This site on a death domain-containing protein from Oscillatoriaceae posed a problem of mixed chemistry. Its helices and an adjoining loop placed small nonpolar patches among acidic, basic and neutral polar side chains, so a binder had to cover hydrocarbon without stranding polar groups away from water.

Target sequence: MAVPQTEEIIRKFISILNQESKKPDSQIFPESAWQKLEDLKKNLEQTNDEPKNIYLIITKWCKENQYTTITSALRSVRQDPIKDDEDPPPPDPRDQPITNISLRTAIEDAQENRQQLIINNE

Starting nanobody (VHH) sequence: EVQLVESGGGVVQPGGSLRLSCAASGFTISERVMAWYRQAAGIERELIASINLQGSTNYVDSVKGRFTISRDNSENTMYLQMNSLRAEDTGLYYCARLNVIDYKPRYWGQGTLVTVSS

Modelled complex:
Amino acid sequence: MAVPQTEEIIRKFISILNQESKKPDSQIFPESAWQKLEDLKKNLEQTNDEPKNIYLIITKWCKENQYTTITSALRSVRQDPIKDDEDPPPPDPRDQPITNISLRTAIEDAQENRQQLIINNE
Amino acid sequence: EVQLVESGGGVVQPGGSLRLSCAASGFTISERVMAWYRQAAGIERELIASINLQGSTNYVDSVKGRFTISRDNSENTMYLQMNSLRAEDTGLYYCARLNVIDYKPRYWGQGTLVTVSS
């Protein structure tokens, strides 16, 4: 079948980020990745909203930091959980386009989830 | 510090109108998914309207055509214009900031009371 579209990969990155932010011992995101998300946010500020450019920034960030567990998860569509499977679909914003701001906001929300998780365990 | 403060609630007759405000501080409202919830007595809070970063809106069927969510970025404030109010619209109205990843509310205001009665 065809290679996954860049938007599909970006949305999978957000999904993995969300799931990993809720785990006490995240397996796909190593501990250093949580700190290096600040660098990813800075790189995203420097690009336009074209999905190809956002995709390249994410993959470059993964390669430069040797986050092979993340890149493997992005390629393995059928192996990873994609979404929470018990709740009804959220009413909005299911059709929100991928943009510089929406991705940086998703990263910030994941960082907040992780911060709260750490506080609760200490 | 993230804060959300609702205002504009009150007592109104059926068929009347109210405009609710949600003043946000500690973040830029246009960069987040924002929503209005309402809570009638004895019921869990229910989502009634939302607005995303692009300004796209969504409504539950019971308020479609009667309620309008909007925002004013220069005042960092979200609004809910409520027209053709009915008795069943009575309740506490909350603004919320949703987590963009899982679409669950993370931050709430304290709520503003709307009473629709004769």

All structures and outcomes were computed rather than measured, with each swap judged from its modelled interface. Numbering runs sequentially along each chain and follows no antibody scheme. Each swap was made in the best nanobody so far, called the parent sequence.

## Design 1: R97K

The R97K swap in CDR3 was predicted to weaken binding. Arg97 had formed a salt bridge with the target's Glu112. Lysine kept the charge, yet the complex could not be modelled reliably, suggesting that arginine's reach or shape mattered.

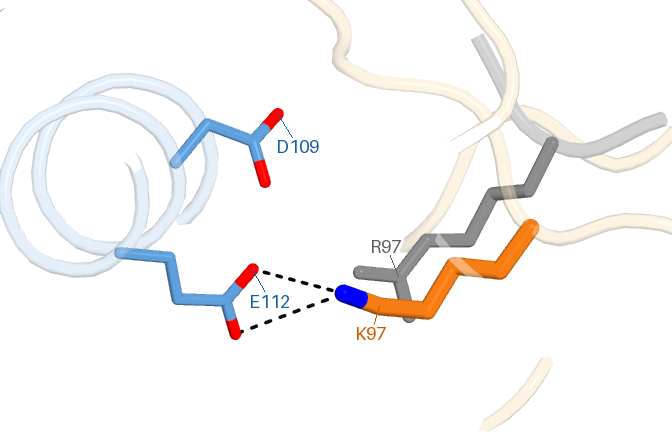
R97K, with the old side chain in gray, the new one in orange and target residues Asp109 and Glu112 in blue. In every panel, a dashed line is a polar contact in that particular model; the text counts only contacts that most of the models share.

## Design 2: R97H

R97H, at the same position, also underperformed in silico. Histidine is shorter and mostly neutral, making it an unlikely substitute opposite the target's Glu112, although its placement was uncertain. Arg97 stayed.

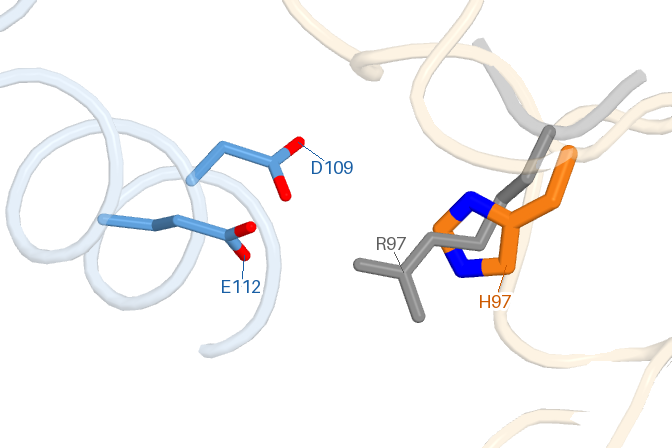
R97H beside target residues Asp109 and Glu112.

## Design 3: R32Q

Predicted affinity fell with R32Q in CDR1. Arg32 had rested against the target's Thr105 and formed salt bridges with Glu108 and Asp109 on the same helix. No dependable structure emerged, but neutral glutamine presumably gave up that attraction.

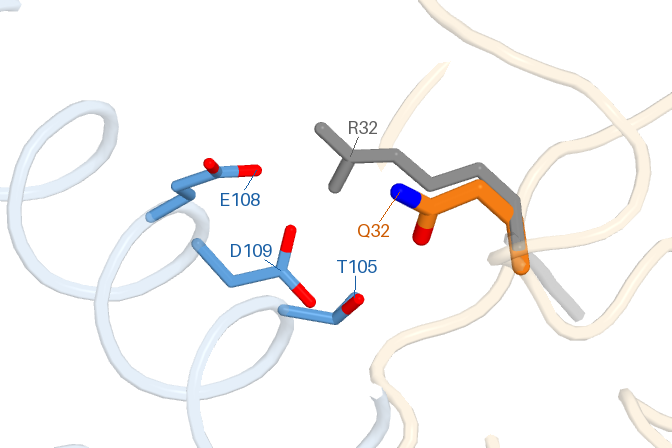
R32Q with target residues Thr105, Glu108 and Asp109.

## Design 4: D102S

The CDR3 swap D102S was expected to reduce affinity. Asp102 had paired with the target's Lys22. Serine's contacts could not be established, though its short, uncharged side chain could not have preserved a salt bridge.

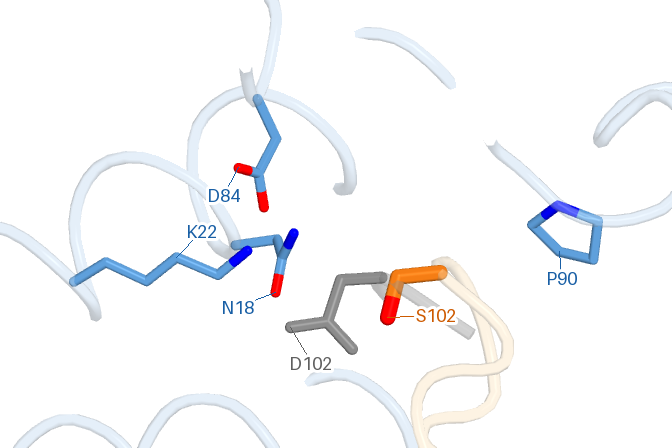
D102S with target residues Asn18, Lys22, Asp84 and Pro90.

## Design 5: I101R

With I101R in CDR3, the nanobody was predicted to bind far more weakly. Ile101 had nestled among the target's helical residues Ile14, Asn18, Ala106, Asp109 and Ala110. The new arrangement was unresolved, but a long, charged side chain probably suited this partly nonpolar patch poorly.

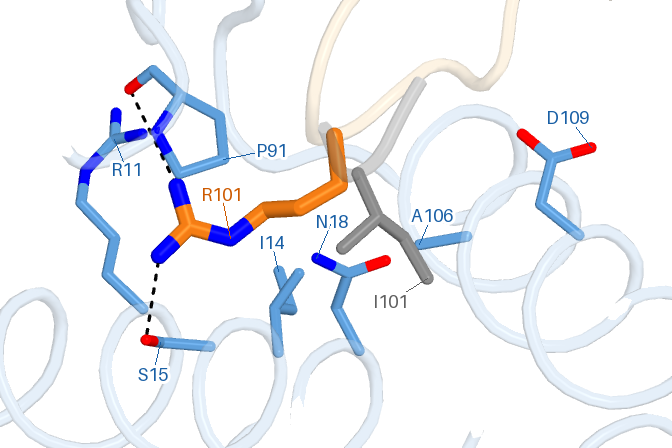
I101R among target residues including Arg11, Ile14, Asn18, Ala106 and Asp109.

## Design 6: K104R

K104R in CDR3 left predicted affinity essentially unchanged. Lys104 had formed a salt bridge with the target's Asp87 while lying near the like charge of its Lys22. Arginine lost the bridge and remained near Lys22, so that pairing apparently contributed little. The swap was not kept.

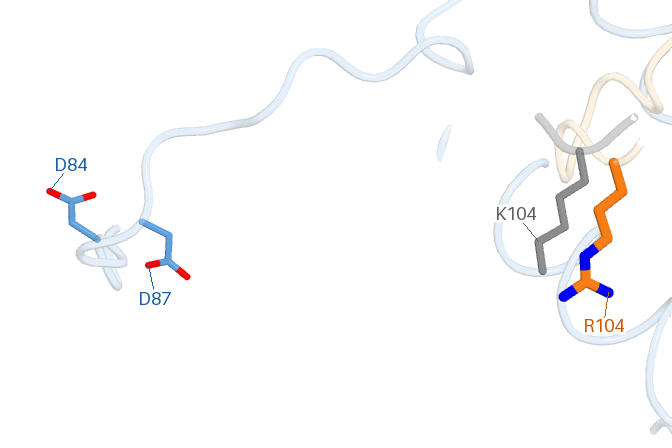
K104R with target residues Asp84 and Asp87.

## Design 7: R32Y

R32Y was predicted to destabilize the complex, and the starting nanobody remained the parent sequence. Tyrosine could not be placed with confidence. Like glutamine, it lacked a positive charge for the target's Glu108 and Asp109, and aromatic bulk seemed no compensation.

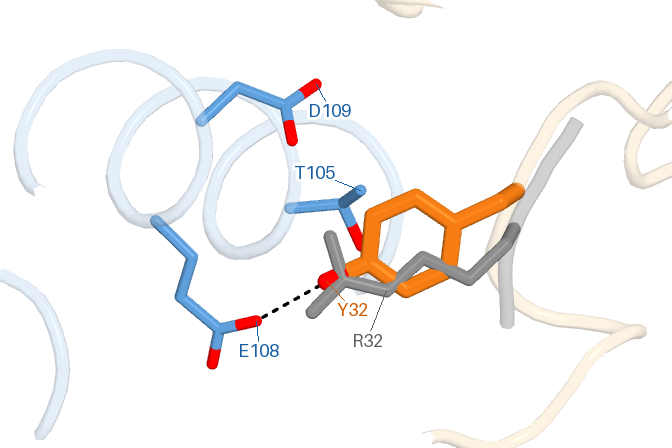
R32Y beside target residues Thr105, Glu108 and Asp109.

## Design 8: Y103F

Y103F in CDR3 was predicted to bind more tightly and became the parent sequence. Tyr103 had touched the target's Pro90, whereas the ring without its hydroxyl lay against Arg94. The binder's Leu53 also met target Gln96, its Ile101 backbone hydrogen-bonded to Asn18, and its Asp102 settled against Lys22.

The salt bridge from Arg97 to target Glu112 disappeared. The gain may therefore have reflected a broader resettling, and that bridge alone may not explain the earlier results at position 97.

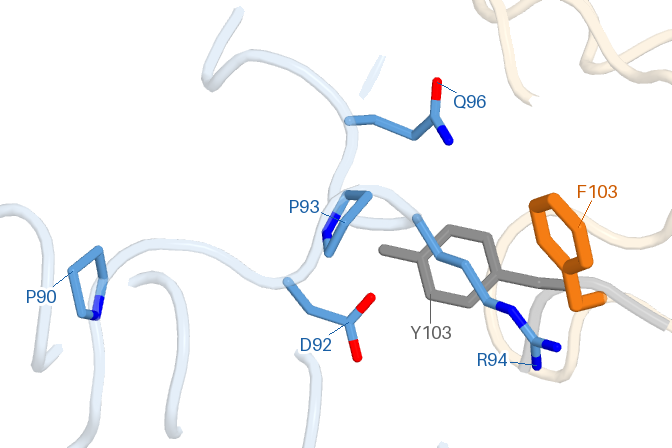
Y103F with target residues Pro90, Asp92, Pro93, Arg94 and Gln96.

## Design 9: D102G

Predicted affinity fell sharply with D102G. Asp102 had lain against the target's Lys22, and the glycine variant yielded no trustworthy model. As with serine, losing the acidic group was a plausible cause, and glycine may also have loosened CDR3.

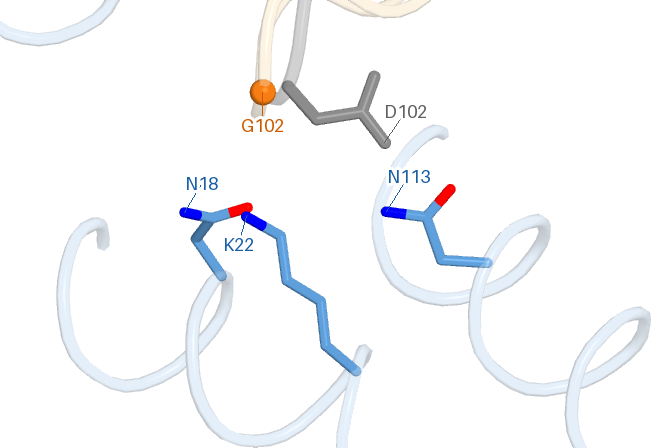
D102G with target residues Asn18, Lys22 and Asn113.

## Design 10: I101L

I101L outperformed the parent sequence in silico and was carried forward. Leucine retained the packing against target Asn18, Ala106, Asp109 and Ala110, though not the backbone hydrogen bond to Asn18. The binder's Phe103 gained contact with target Pro93, while its Leu53 left Gln96. Moving the side-chain branch outward may have eased the fit, but the contacts gave no clear explanation.

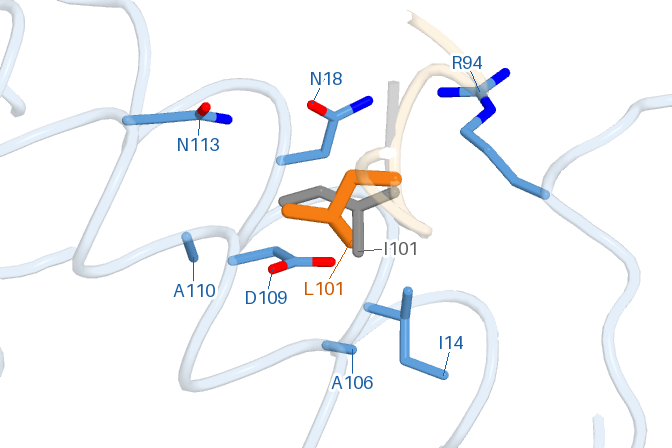
I101L among target residues including Ile14, Asn18, Ala106, Asp109 and Ala110.

## Design 11: R106Y

R106Y in CDR3 was expected to reduce affinity. Arg106 had hydrogen-bonded to the target's Asn113, whereas tyrosine only grazed its Lys22. The binder's Phe103 also parted from target Pro93. A new contact between binder Ser50 and target Arg94 apparently did not offset these losses.

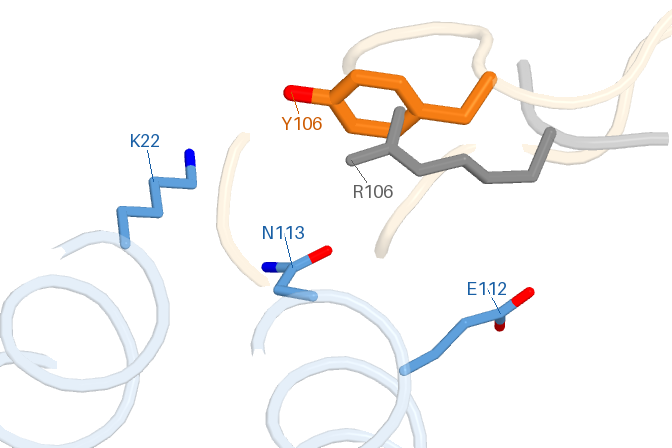
R106Y with target residues Lys22, Glu112 and Asn113.

## Design 12: L98D

The design carrying L98D in CDR3 was predicted to bind more weakly. Leu98 had only brushed the target's Asp109, and aspartate made similarly marginal contact with Asp109 and Arg94. The binder's Leu53 regained target Gln96, while its Phe103 lost Pro93. These small changes left the cause unclear, although repulsion from Asp109 was possible.

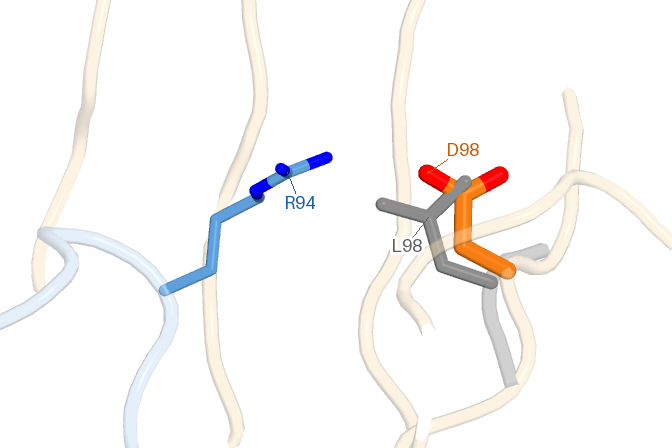
L98D beside target residue Arg94.

## Design 13: L101F

L101F underperformed in silico. Phenylalanine kept leucine's partners and also reached the target's Ile14 and Pro93. However, binder Leu53 lost target Ile101, binder Val100 lost target Thr105, and the salt bridge from binder Asp102 to Lys22 broke. The larger ring seemed to gain local contact by displacing other parts of the interface.

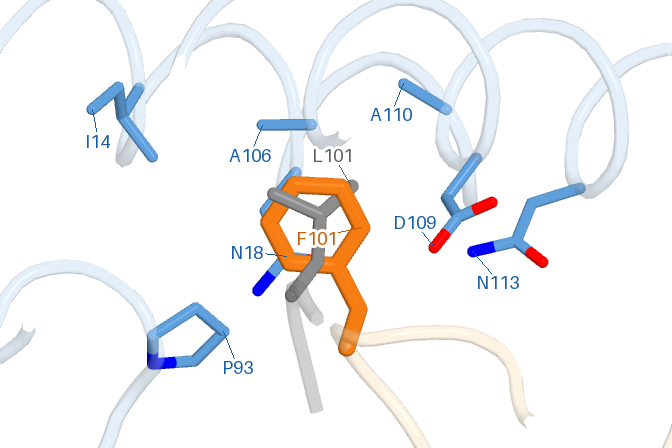
L101F among target residues including Ile14, Asn18, Pro93 and Ala106.

## Design 14: F103V

F103V was predicted to destabilize the complex severely. Valine still touched the target's Pro93 and added Arg94, while binder Leu53 lost contact with target Ile101. The contacts did not account for so large an effect, but a small, beta-branched residue may have supported the CDR3 conformation less well than a ring.

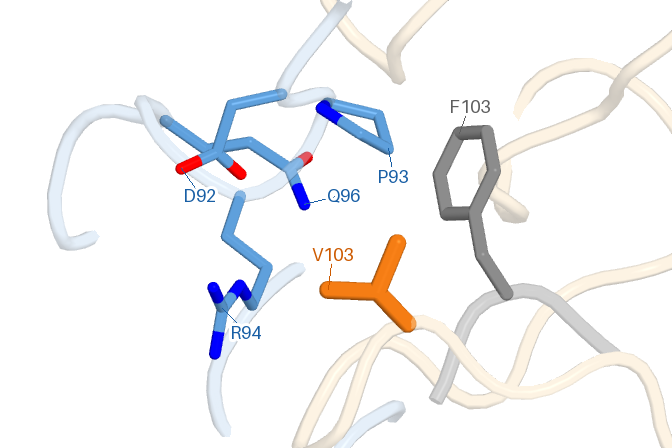
F103V with target residues Asp92, Pro93, Arg94 and Gln96.

## Design 15: V100I

Predicted affinity rose with V100I in CDR3, and the swap joined the parent sequence. Like valine, isoleucine lay against target Gln96, Thr105, Ala106 and Asp109, with a backbone hydrogen bond to Asp109. Since the partners were unchanged, the extra carbon may simply have filled the same space more completely.

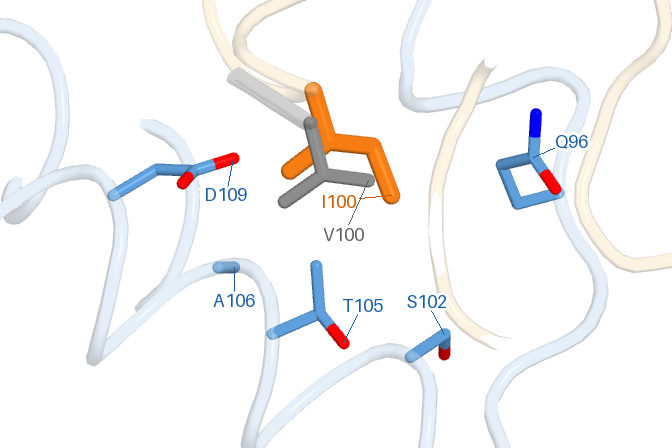
V100I with target residues Gln96, Ser102, Thr105, Ala106 and Asp109.

## Design 16: L101Q

L101Q was expected to reduce affinity greatly. Glutamine touched the target's Ile14 and Asn18 but gave up leucine's contacts with Ala106, Asp109 and Ala110. Binder Asn99 lost its hydrogen bond to target Asn113, and binder Ile100 traded packing against Asp109 for Ser102. Together with the arginine result, this suggested that the patch disfavored polar side chains.

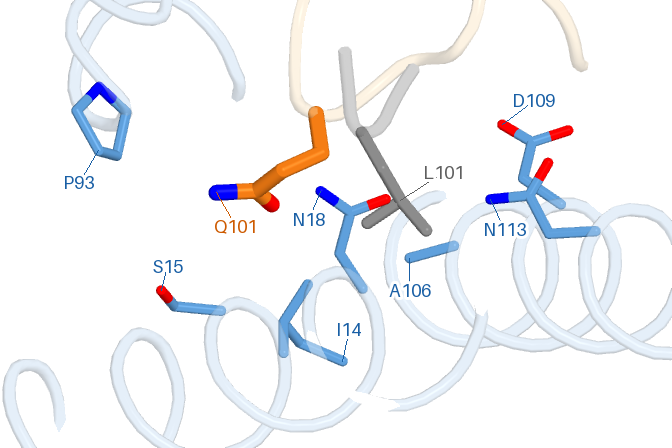
L101Q among target residues including Ile14, Asn18, Ala106, Asp109 and Asn113.

## Design 17: E31D

E31D in CDR1 made no appreciable difference to predicted binding and was not adopted. Both acids rested on the target's Ile101 and made a backbone hydrogen bond to its Thr105, an interaction that would depend little on side-chain length.

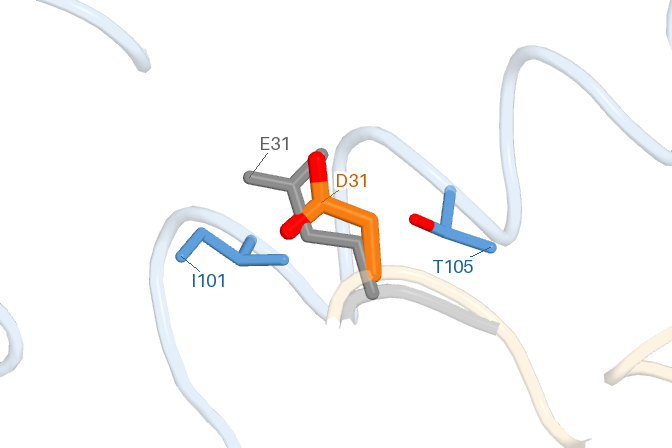
E31D beside target residues Ile101 and Thr105.

## Design 18: R32D

R32D was predicted to bind far more weakly and was discarded. No reliable geometry was obtained, but the swap put a negative charge where arginine had paired with target Glu108 and Asp109. Turning attraction into repulsion would fit a heavier penalty than the neutral replacements incurred.

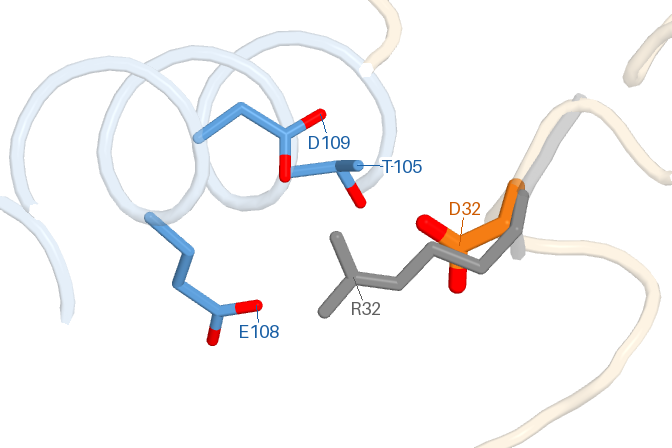
R32D with target residues Thr105, Glu108 and Asp109.

## What the target wanted from a binder

The best design combined Y103F, I101L and V100I. It far outperformed the starting nanobody in silico, and its interface was modelled with confidence.

Final sequence: EVQLVESGGGVVQPGGSLRLSCAASGFTISERVMAWYRQAAGIERELIASINLQGSTNYVDSVKGRFTISRDNSENTMYLQMNSLRAEDTGLYYCARLNILDFKPRYWGQGTLVTVSS

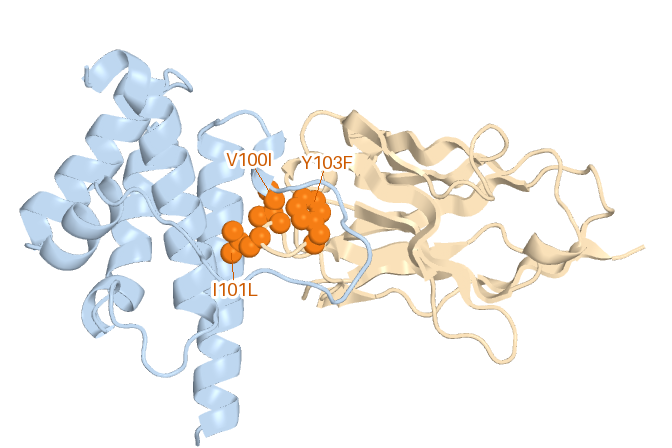
The final complex, with the target in pale blue, the binder in pale orange and side chains that differ from the start as orange spheres.

The predictions favored an aliphatic center in CDR3, with isoleucine at binder position 100 against target Thr105 and Ala106, and leucine at 101 against Asn18, Ala106, Asp109 and Ala110. At position 103 they preferred phenylalanine to tyrosine or valine, although its contacts varied and it was not among the main contacts in the final model.

Around that center they favored complementary charges, with binder Arg32 facing target Glu108 and Asp109, and binder Asp102 facing Lys22. The binder's Asn99 and Arg106 hydrogen-bonded to target Asn113, and its Tyr107 to Glu112, while CDR2 touched Gln96, Pro97, Ile101 and Ser102 on the target. Among these supporting residues, only Arg106 was varied. Arg97 and Leu98 were also best left in place, whereas binder positions 31 and 104 tolerated swaps that preserved charge.

The predictions argued most strongly against a charged or polar side chain at binder position 101, an acid at 32, glycine at 102 and valine at 103. They also disfavored aromatic bulk at 101, even though that side chain reached more of the target.